# Tuning a nanobody against a LytTR-type domain

The target was an HTH LytTR-type domain-containing protein from Capnocytophaga, possibly just one domain of it: MYVEAILNPNYVLMTQEGTYLVEYLIGEVVFTTSISRAMIFTDLHVAHRFKTLLYERFRIKVSVNTYIY

The starting binder was a nanobody of 124 residues: QVQLQESGGGLVQAGGSLRLSCAASGRTFSEYNMGWFRQAPGKEREFVATVARKVNFPVYADFVKGRFTLSRDNAKNMVYLQMNSLKPEDTAVYYCGAKKGDLITTRLSAYSYWGQGTQVTVSS

A model of the two together, with the target as the first chain:
């Protein structure tokens, strides 16, 4: 389990305020303070595309954090 | 249960400023995420700004472009929308909305409580 998680990590999008992206739809976003409800990304490139969209549409800055549960 | 009343609307020249207030009555104001929405004639109500109940994490619609600032005063049960550099396209009825829960959202349908609205008219 440890080796598999290190080799194939999951990612979440987190703000400086301690919120996590839950859902992104055209023109709509949902955030939460609970990491357990966060949208999980398995592809780093997809996570970075959403990071770009969040800044362009909402001026929300996020970091792409590794998530190991 | 929460009851909401907006105030501060009016007529203003383009480039001017207005400060909208939303007074909340009832218990447990601190349990609500708060938002501002607007509706122009013939259009659907659209998201303007929202602020979470637990964290200082304001979210603004794209069209705001830094012109509006949302603030919240839990001690006074008030939410404010400072609107600067107003444009004619900002003309609308502005509504204050409230929702419970941990989700911070721009989605109109998630808000359960609404005020009656305050008219903002921006003339050229």
């Amino acid at each position: 389990m440890y080796v598999e998680a290190i080799l194939n990590p999951n990612y979440v999008l987190m703000t400086q305020e301690g919120t996590y992206l839950v859902e992104y739809l055209i023109g709509e976003v949902v955030f939460t303070t609970s990491i357990s409800r966060a949208m999980i990304f398995t592809d780093l490139h997809v996570a970075h595309r959403f990071k770009t969209l969040l800044y362009e549409r909402f001026r929300i800055k996020v970091s792409v954090n590794t998530y190991i549960y | 249960q929460v009851q909401l009343q907006e105030s501060g609307g009016g007529l203003v020249q383009a480039g001017g400023s207005l400060r909208l207030s939303c007074a909340a009555s009832g218990r447990t104001f601190s349990e609500y995420n708060m938002g501002w929405f607007r509706q122009a004639p013939g259009k659907e109500r659209e998201f303007v700004a929202t602020v979470a109940r637990k964290v200082n994490f304001p979210v603004y619609a794209d069209f705001v472009k830094g012109r509006f600032t949302l603030s919240r005063d839990n001690a006074k049960n008030m939410v404010y929308l400072q609107m600067n550099s107003l444009k004619p396209e900002d003309t609308a009825v502005y509504y204050c909305g409230a929702k419970k829960g941990d989700l911070i959202t721009t989605r109109l349908s998630a808000y359960s409580y609404w005020g009656q609205g305050t008219q903002v008219t921006v003339s050229s």

The site centred on the target strand from E28 to T32, flanked by E23 and R37, and a neighbouring patch that included T15, E17, T19 and I60. The nanobody's CDR3 ran along the strand, pairing backbone to backbone with target V29 and F31, while CDR2 covered the patch. Residues are numbered sequentially along each chain, not by an antibody scheme. Nothing was measured in a lab: the structures were predicted, and each effect was judged from the computed interface.

## The strand edge and the loops beside it

Trial 1 made the substitution T106I in CDR3. Binder T106 had hydrogen-bonded to the backbone of target V29 through both its own backbone and its side chain. Predicted binding was far weaker than for the starting design, and the variant could not be placed on the target with confidence. Isoleucine keeps threonine's branched shape but lacks its hydroxyl, which suggests that the side-chain bond helped hold the loop against the strand.

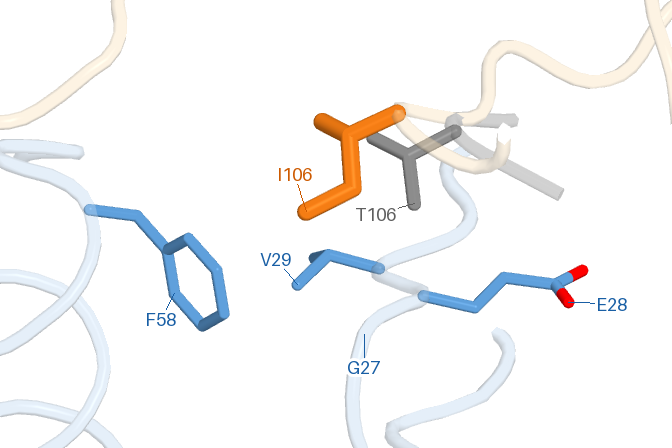
T106I is shown with target G27, E28, V29 and F58, with the old side chain in gray, the new one in orange and target residues in blue. Dashes in these pictures mark polar contacts in a single prediction; the text goes by what most predictions agree on, which may be fewer bonds.

Trial 2 tried P58T in CDR2, where the proline had made no lasting contact with the target. The variant outperformed the starting design in silico and became the running best. The threonine made no lasting contact either, although binder I104 now packed against target T32. Removing proline's backbone constraint may have let the loops settle differently, but the contacts do not establish a cause.

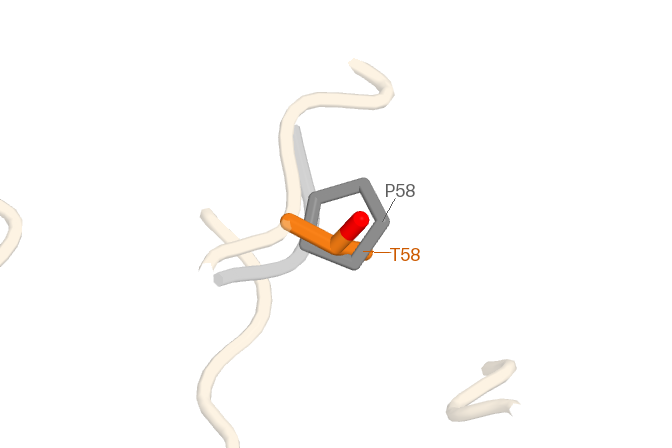
P58T is shown alone, as no target residue lies close enough to be drawn.

Trial 3 introduced R107Y in CDR3. The arginine had formed salt bridges with target E23 and E28 and packed against the latter. Predicted affinity was higher, so Y107 joined T58 in the running best. The tyrosine hydrogen-bonded to E23, made a backbone hydrogen bond to E28, and lay against both glutamates and target V30. Binder T106 also gained a hydrogen bond and packing with E28. Exposed salt bridges can be worth little because water competes for the charges, and a ring offering both packing surface and a hydroxyl probably suited this spot better.

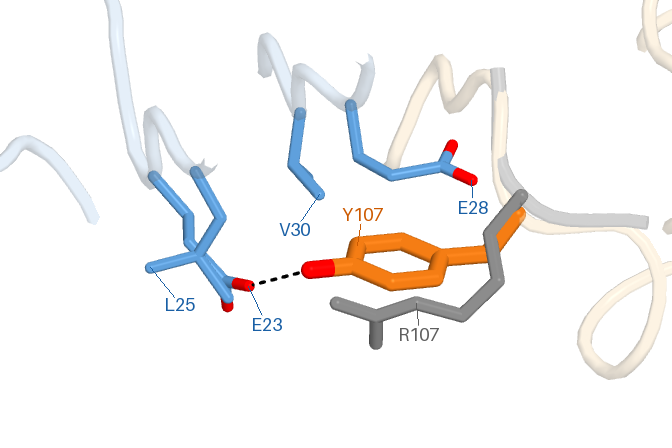
R107Y is shown with target E23, L25, E28 and V30.

## The CDR2 patch and the length of CDR3

Trial 4 combined F57N/I104W/T106Y. Binder F57 had packed against target T15, E17, T19, F31 and I60. Binder I104 had paired with the F31 backbone and touched F31 and T32, while T106 had bonded to E28 and V29. The combination was predicted to bind far more weakly than the running best, and no reliable complex emerged. Losing a broad aromatic contact or crowding the strand with large rings could each have been responsible.

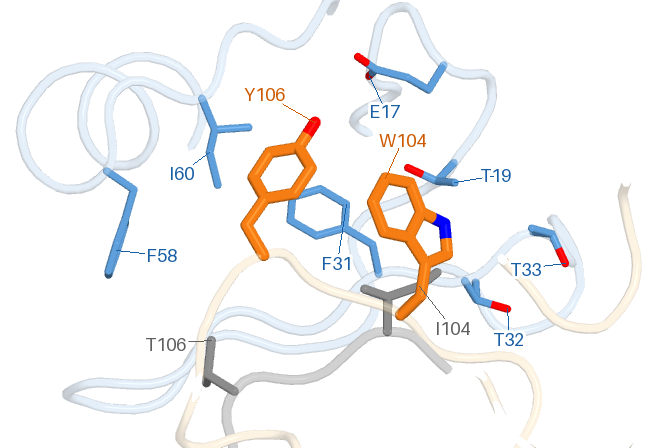
I104W and T106Y are shown with target E17, T19, F31, T32, T33, F58 and I60.

Trial 5 changed that same CDR2 phenylalanine alone, with F57H, replacing the ring that had reached across the patch from target T15 to I60. This was expected to hurt binding greatly. Histidine still touched target E17, T19 and F31 and added a hydrogen bond to T19, but it no longer reached T15 or I60. Binder T105 also lost its bond to the target V29 backbone. The smaller, more polar ring apparently covered the patch too poorly for a new hydrogen bond to compensate.

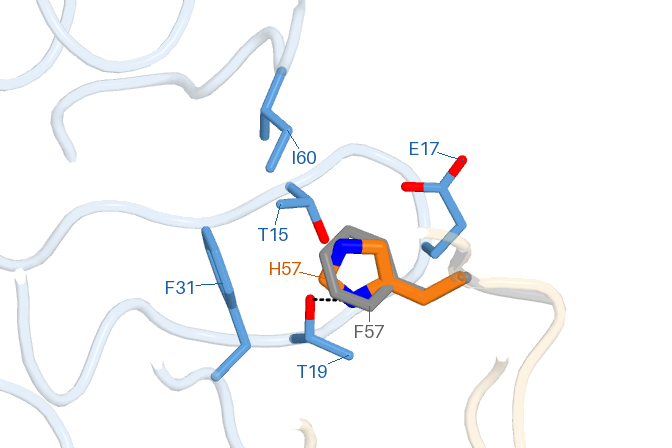
F57H is shown with target T15, E17, T19, F31 and I60.

Trial 6 tested V59D/D102N/T105H. Binder V59 had rested on target F58 and I60, D102 had made a backbone hydrogen bond to target T32, and T105 had bonded to the target V29 backbone while touching V30. Predicted affinity was much lower, and the binding mode was left uncertain. A charge against hydrophobic residues and the loss of the threonine hydroxyl were both plausible costs, though the trial could not separate them.

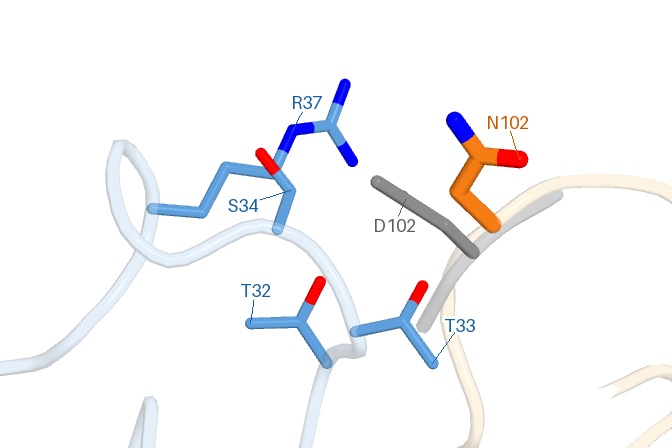
D102N is shown with target T32, T33, S34 and R37, with the variant laid onto the earlier design's pose.

Trial 7 brought together V55F/L103I/Y107V. Binder V55 had touched target T33, L103 had packed against target V30 and R37, and Y107 had engaged target E23, E28 and V30. The variant underperformed the running best by a wide margin in silico, with no trustworthy placement on the target. Valine could offer neither the reach nor the hydroxyl of tyrosine, but the added bulk at 55 or altered branching at 103 may also have mattered.

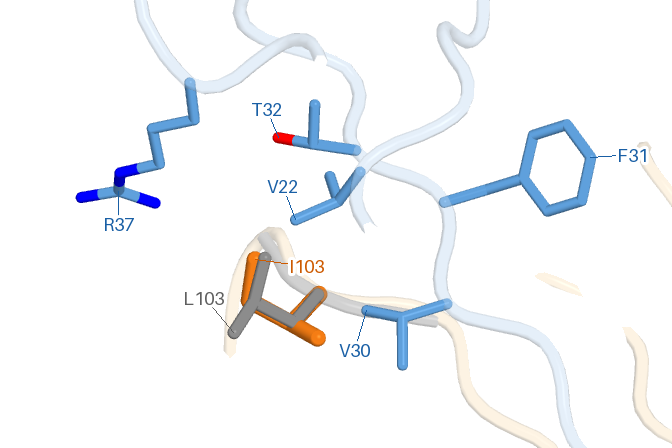
L103I is shown with target V22, V30, F31, T32 and R37.

Trial 8 made V55M/D102S/Y107F, altering the binder residues that had touched target T33, bonded to T32, and bonded to E23 while packing around it, respectively. Predicted binding was much weaker, and the model found no convincing arrangement of the complex. Phenylalanine keeps the ring but cannot make tyrosine's side-chain hydrogen bond. That fits a role for the hydroxyl, although the accompanying substitutions prevented a clean test.

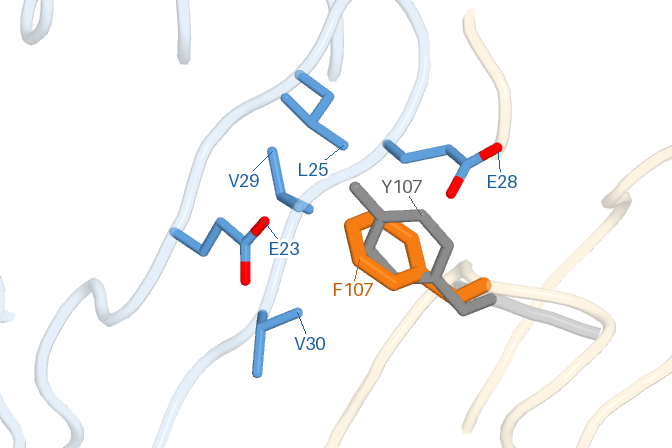
Y107F is shown with target E23, L25, E28, V29 and V30.

## The hydrophobic surface and the region around target R37

Trial 9 applied V59I/D102E/L103D. Binder V59 had packed against target F58 and I60, D102 had made its backbone bond to target T32, and L103 had leaned on target V30 and R37. The variant was predicted to bind more tightly, and all three substitutions entered the running best.

Binder I59 kept the valine's contacts and also reached target V29. Binder E102 retained the T32 bond and added a backbone pairing with target T33. Binder D103 still touched V30, but now hydrogen-bonded to T32 and formed a salt bridge with R37, while I104 lost its packing on target F31. Fuller hydrophobic packing and an acid beside an arginine both made chemical sense, but no substitution could be credited individually.

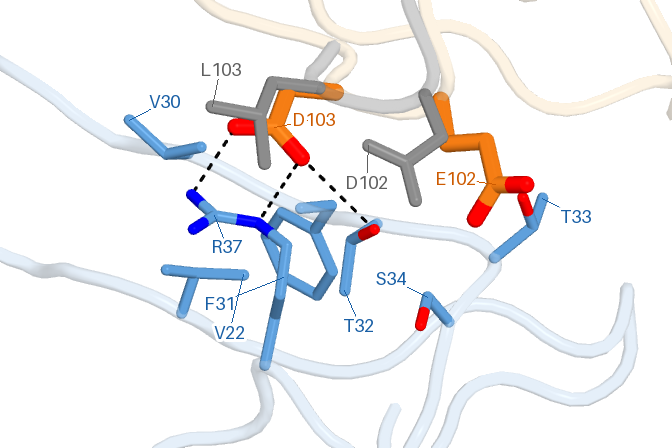
L103D and D102E are shown with target V22, V30, F31, T32, T33, S34 and R37.

Trial 10 examined F57W/I104V/Y107M. Binder F57 had covered the patch, I104 had paired with target F31 and touched T32, and Y107 had bonded to target E23 while packing on E23, E28 and V30. Predicted affinity was far lower. Tryptophan touched the same residues as phenylalanine, and valine kept the backbone pairing while packing on F31 instead of T32. Methionine, however, touched only E28. Elsewhere, binder I59 lost target F58, framework D62 lost target R57, and T106 lost its bond to E28. The depleted contacts at 107 were a plausible cause, though the larger ring at 57 could also have shifted the binder.

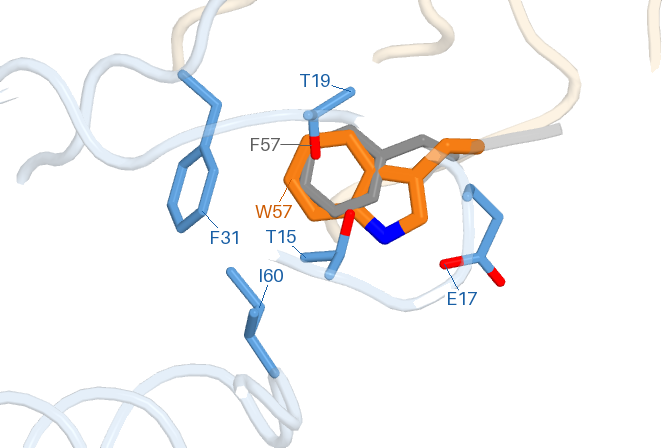
F57W is shown with target T15, E17, T19, F31 and I60.

Trial 11 was the single substitution I59P, at a residue that had packed against target V29, F58 and I60. It was expected to hurt binding severely. Proline touched only I60, and over in CDR3, binder E102 lost its bonds to target T32 and T33 while D103 lost its bond to T32. A shorter side chain on a constrained backbone probably weakened the local packing and disturbed the seating of the whole nanobody.

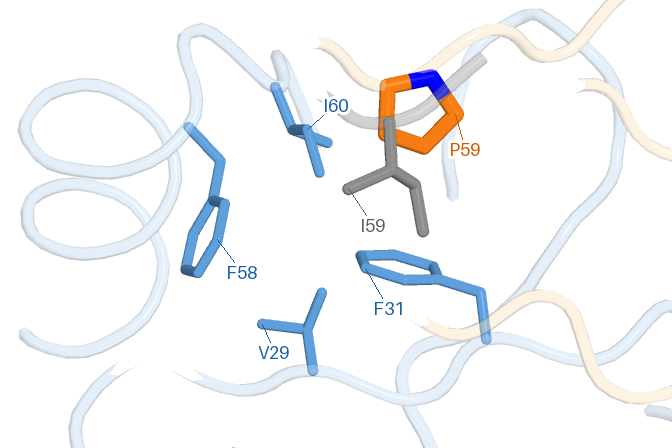
I59P is shown with target V29, F31, F58 and I60.

## The CDR3 hydrogen bonds and the CDR2 rim

Trial 12 tried T105I. The threonine had hydrogen-bonded to the backbone of target V29 and packed against V30. This variant underperformed the running best in silico, though less severely than T106I had in its trial. Isoleucine kept the V30 contact, and binder D103, I104 and T106 gained packing on target R37, F31 and V29, respectively. However, the hydrogen bond from 105 disappeared, along with the bond from T106 to target E28 and the contact of binder D62 with target R57. Extra packing seemingly could not replace the polar anchoring.

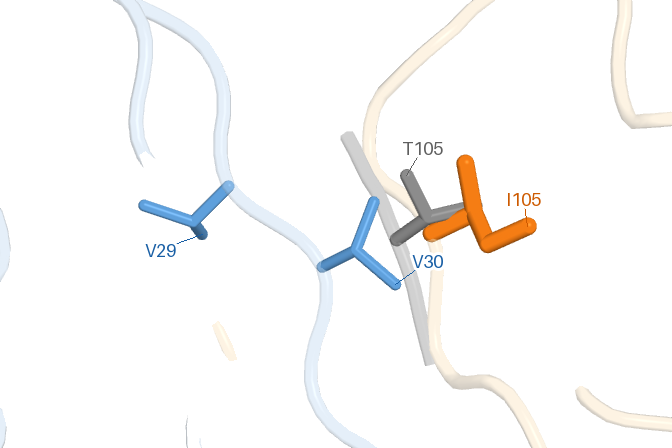
T105I is shown with target V29 and V30.

Trial 13 introduced E102Y, where the glutamate had made backbone hydrogen bonds with target T32 and T33. Predicted binding was far weaker. Tyrosine only grazed target F31, T32 and T33, while binder I104 lost its packing on T32 and T106 its bond to E28. A side chain can matter even when the bonds involve backbone: here the bulky ring, or the loss of charge, may have moved the loop out of position.

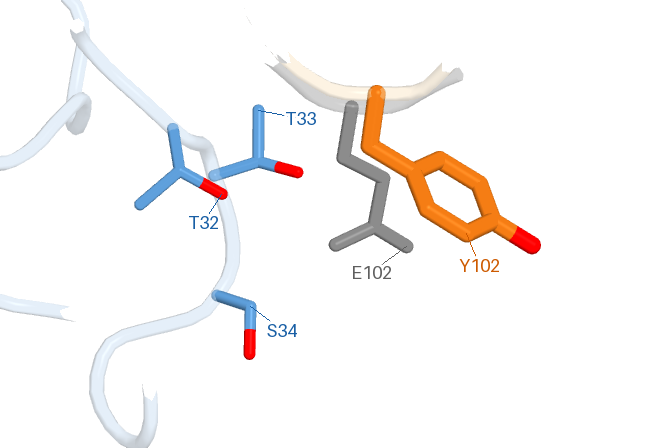
E102Y is shown with target T32, T33 and S34.

Trial 14 altered CDR2 with N56F/F57I/I59R. Binder N56 had only brushed target E17, whereas F57 had covered the patch and I59 had packed on target V29, F58 and I60. The variant was predicted to bind much more weakly and had no dependable docked structure. Removing the ring at 57 and placing a charge on the hydrophobic surface were likely costs, but their shares were unresolved.

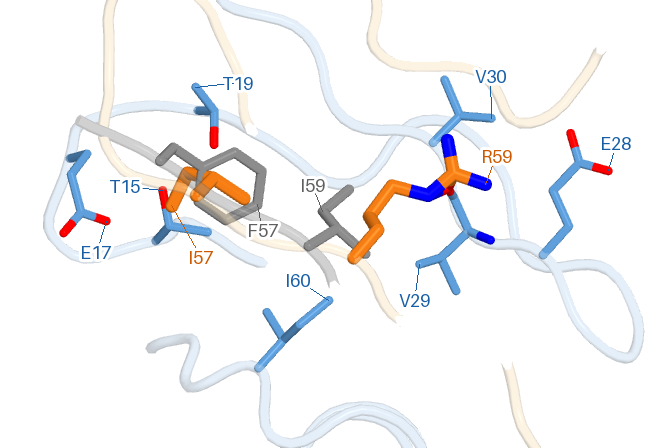
F57I and I59R are shown with target T15, E17, T19, E28, V29, V30 and I60.

Trial 15 combined K54Q/E102Q/T106Y. Binder K54 had no persistent target contact, E102 had bonded to target T32 and T33, and T106 to target E28 and V29. Predicted affinity was much lower, and the model could not settle on a binding mode. Every variant that replaced T106 had behaved this way, hinting that its small, hydroxyl-bearing side chain was needed, although the other substitutions may have contributed here.

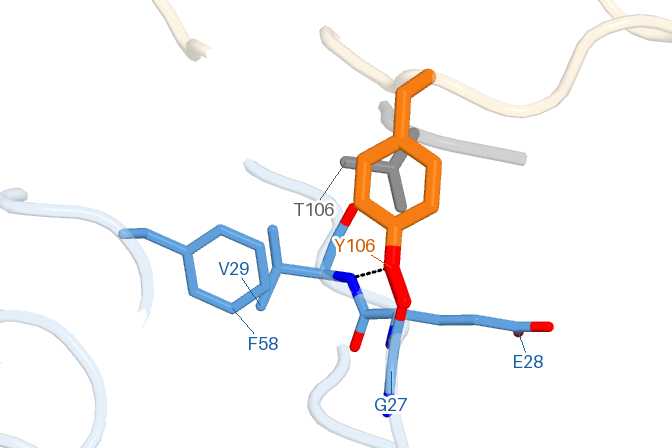
T106Y is shown with target G27, E28, V29 and F58.

Trial 16 tested K54R alone, at the CDR2 lysine that had no persistent contact with the target. Predicted binding was essentially unchanged, and the running best kept its lysine. Arginine did not engage the target either, as might be expected when one positive side chain replaces another outside the contact surface.

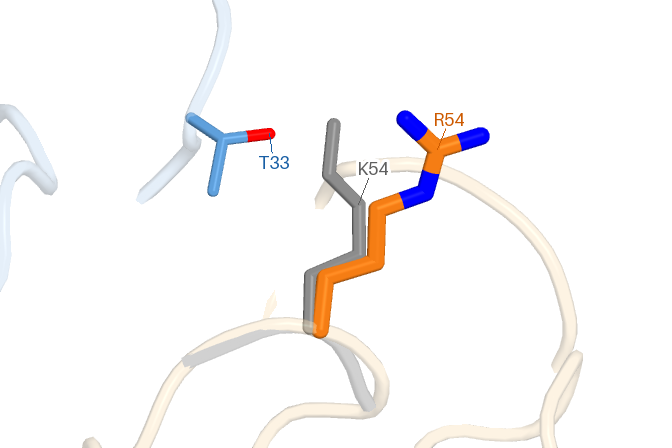
K54R is shown with target T33.

## The whole interface

The best design overall came from trial 9 and carried P58T/V59I/D102E/L103D/R107Y. Its predicted binding was far stronger than that of the starting nanobody, and its interface was modelled with confidence.

Its sequence was: QVQLQESGGGLVQAGGSLRLSCAASGRTFSEYNMGWFRQAPGKEREFVATVARKVNFTIYADFVKGRFTLSRDNAKNMVYLQMNSLKPEDTAVYYCGAKKGEDITTYLSAYSYWGQGTQVTVSS

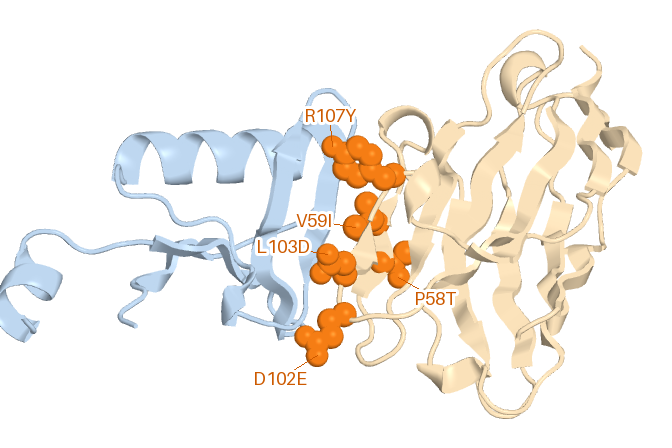
The final complex is shown with the target in pale blue, the binder in pale orange and the side chains that differ from the start as orange spheres.

The predictions favored a CDR3 held along the target strand by hydrogen bonds. Binder I104 paired with target F31, and threonines at 105 and 106 bonded to the target V29 backbone. At one end, tyrosine at 107 was preferred to arginine against target E23, E28 and V30. At the other, the favored design had E102 beside target T32 and T33 and D103 facing R37, though these were gained only together with I59.

In CDR2, the predictions favored phenylalanine at 57 to span the patch, a branched hydrophobic residue at 59 against target V29, F58 and I60, and threonine over proline at 58. Position 54 accepted either lysine or arginine. The clearest things to avoid were a smaller polar ring at 57, proline at 59, tyrosine at 102, and trading the hydroxyl at 105 or 106 for hydrophobic bulk.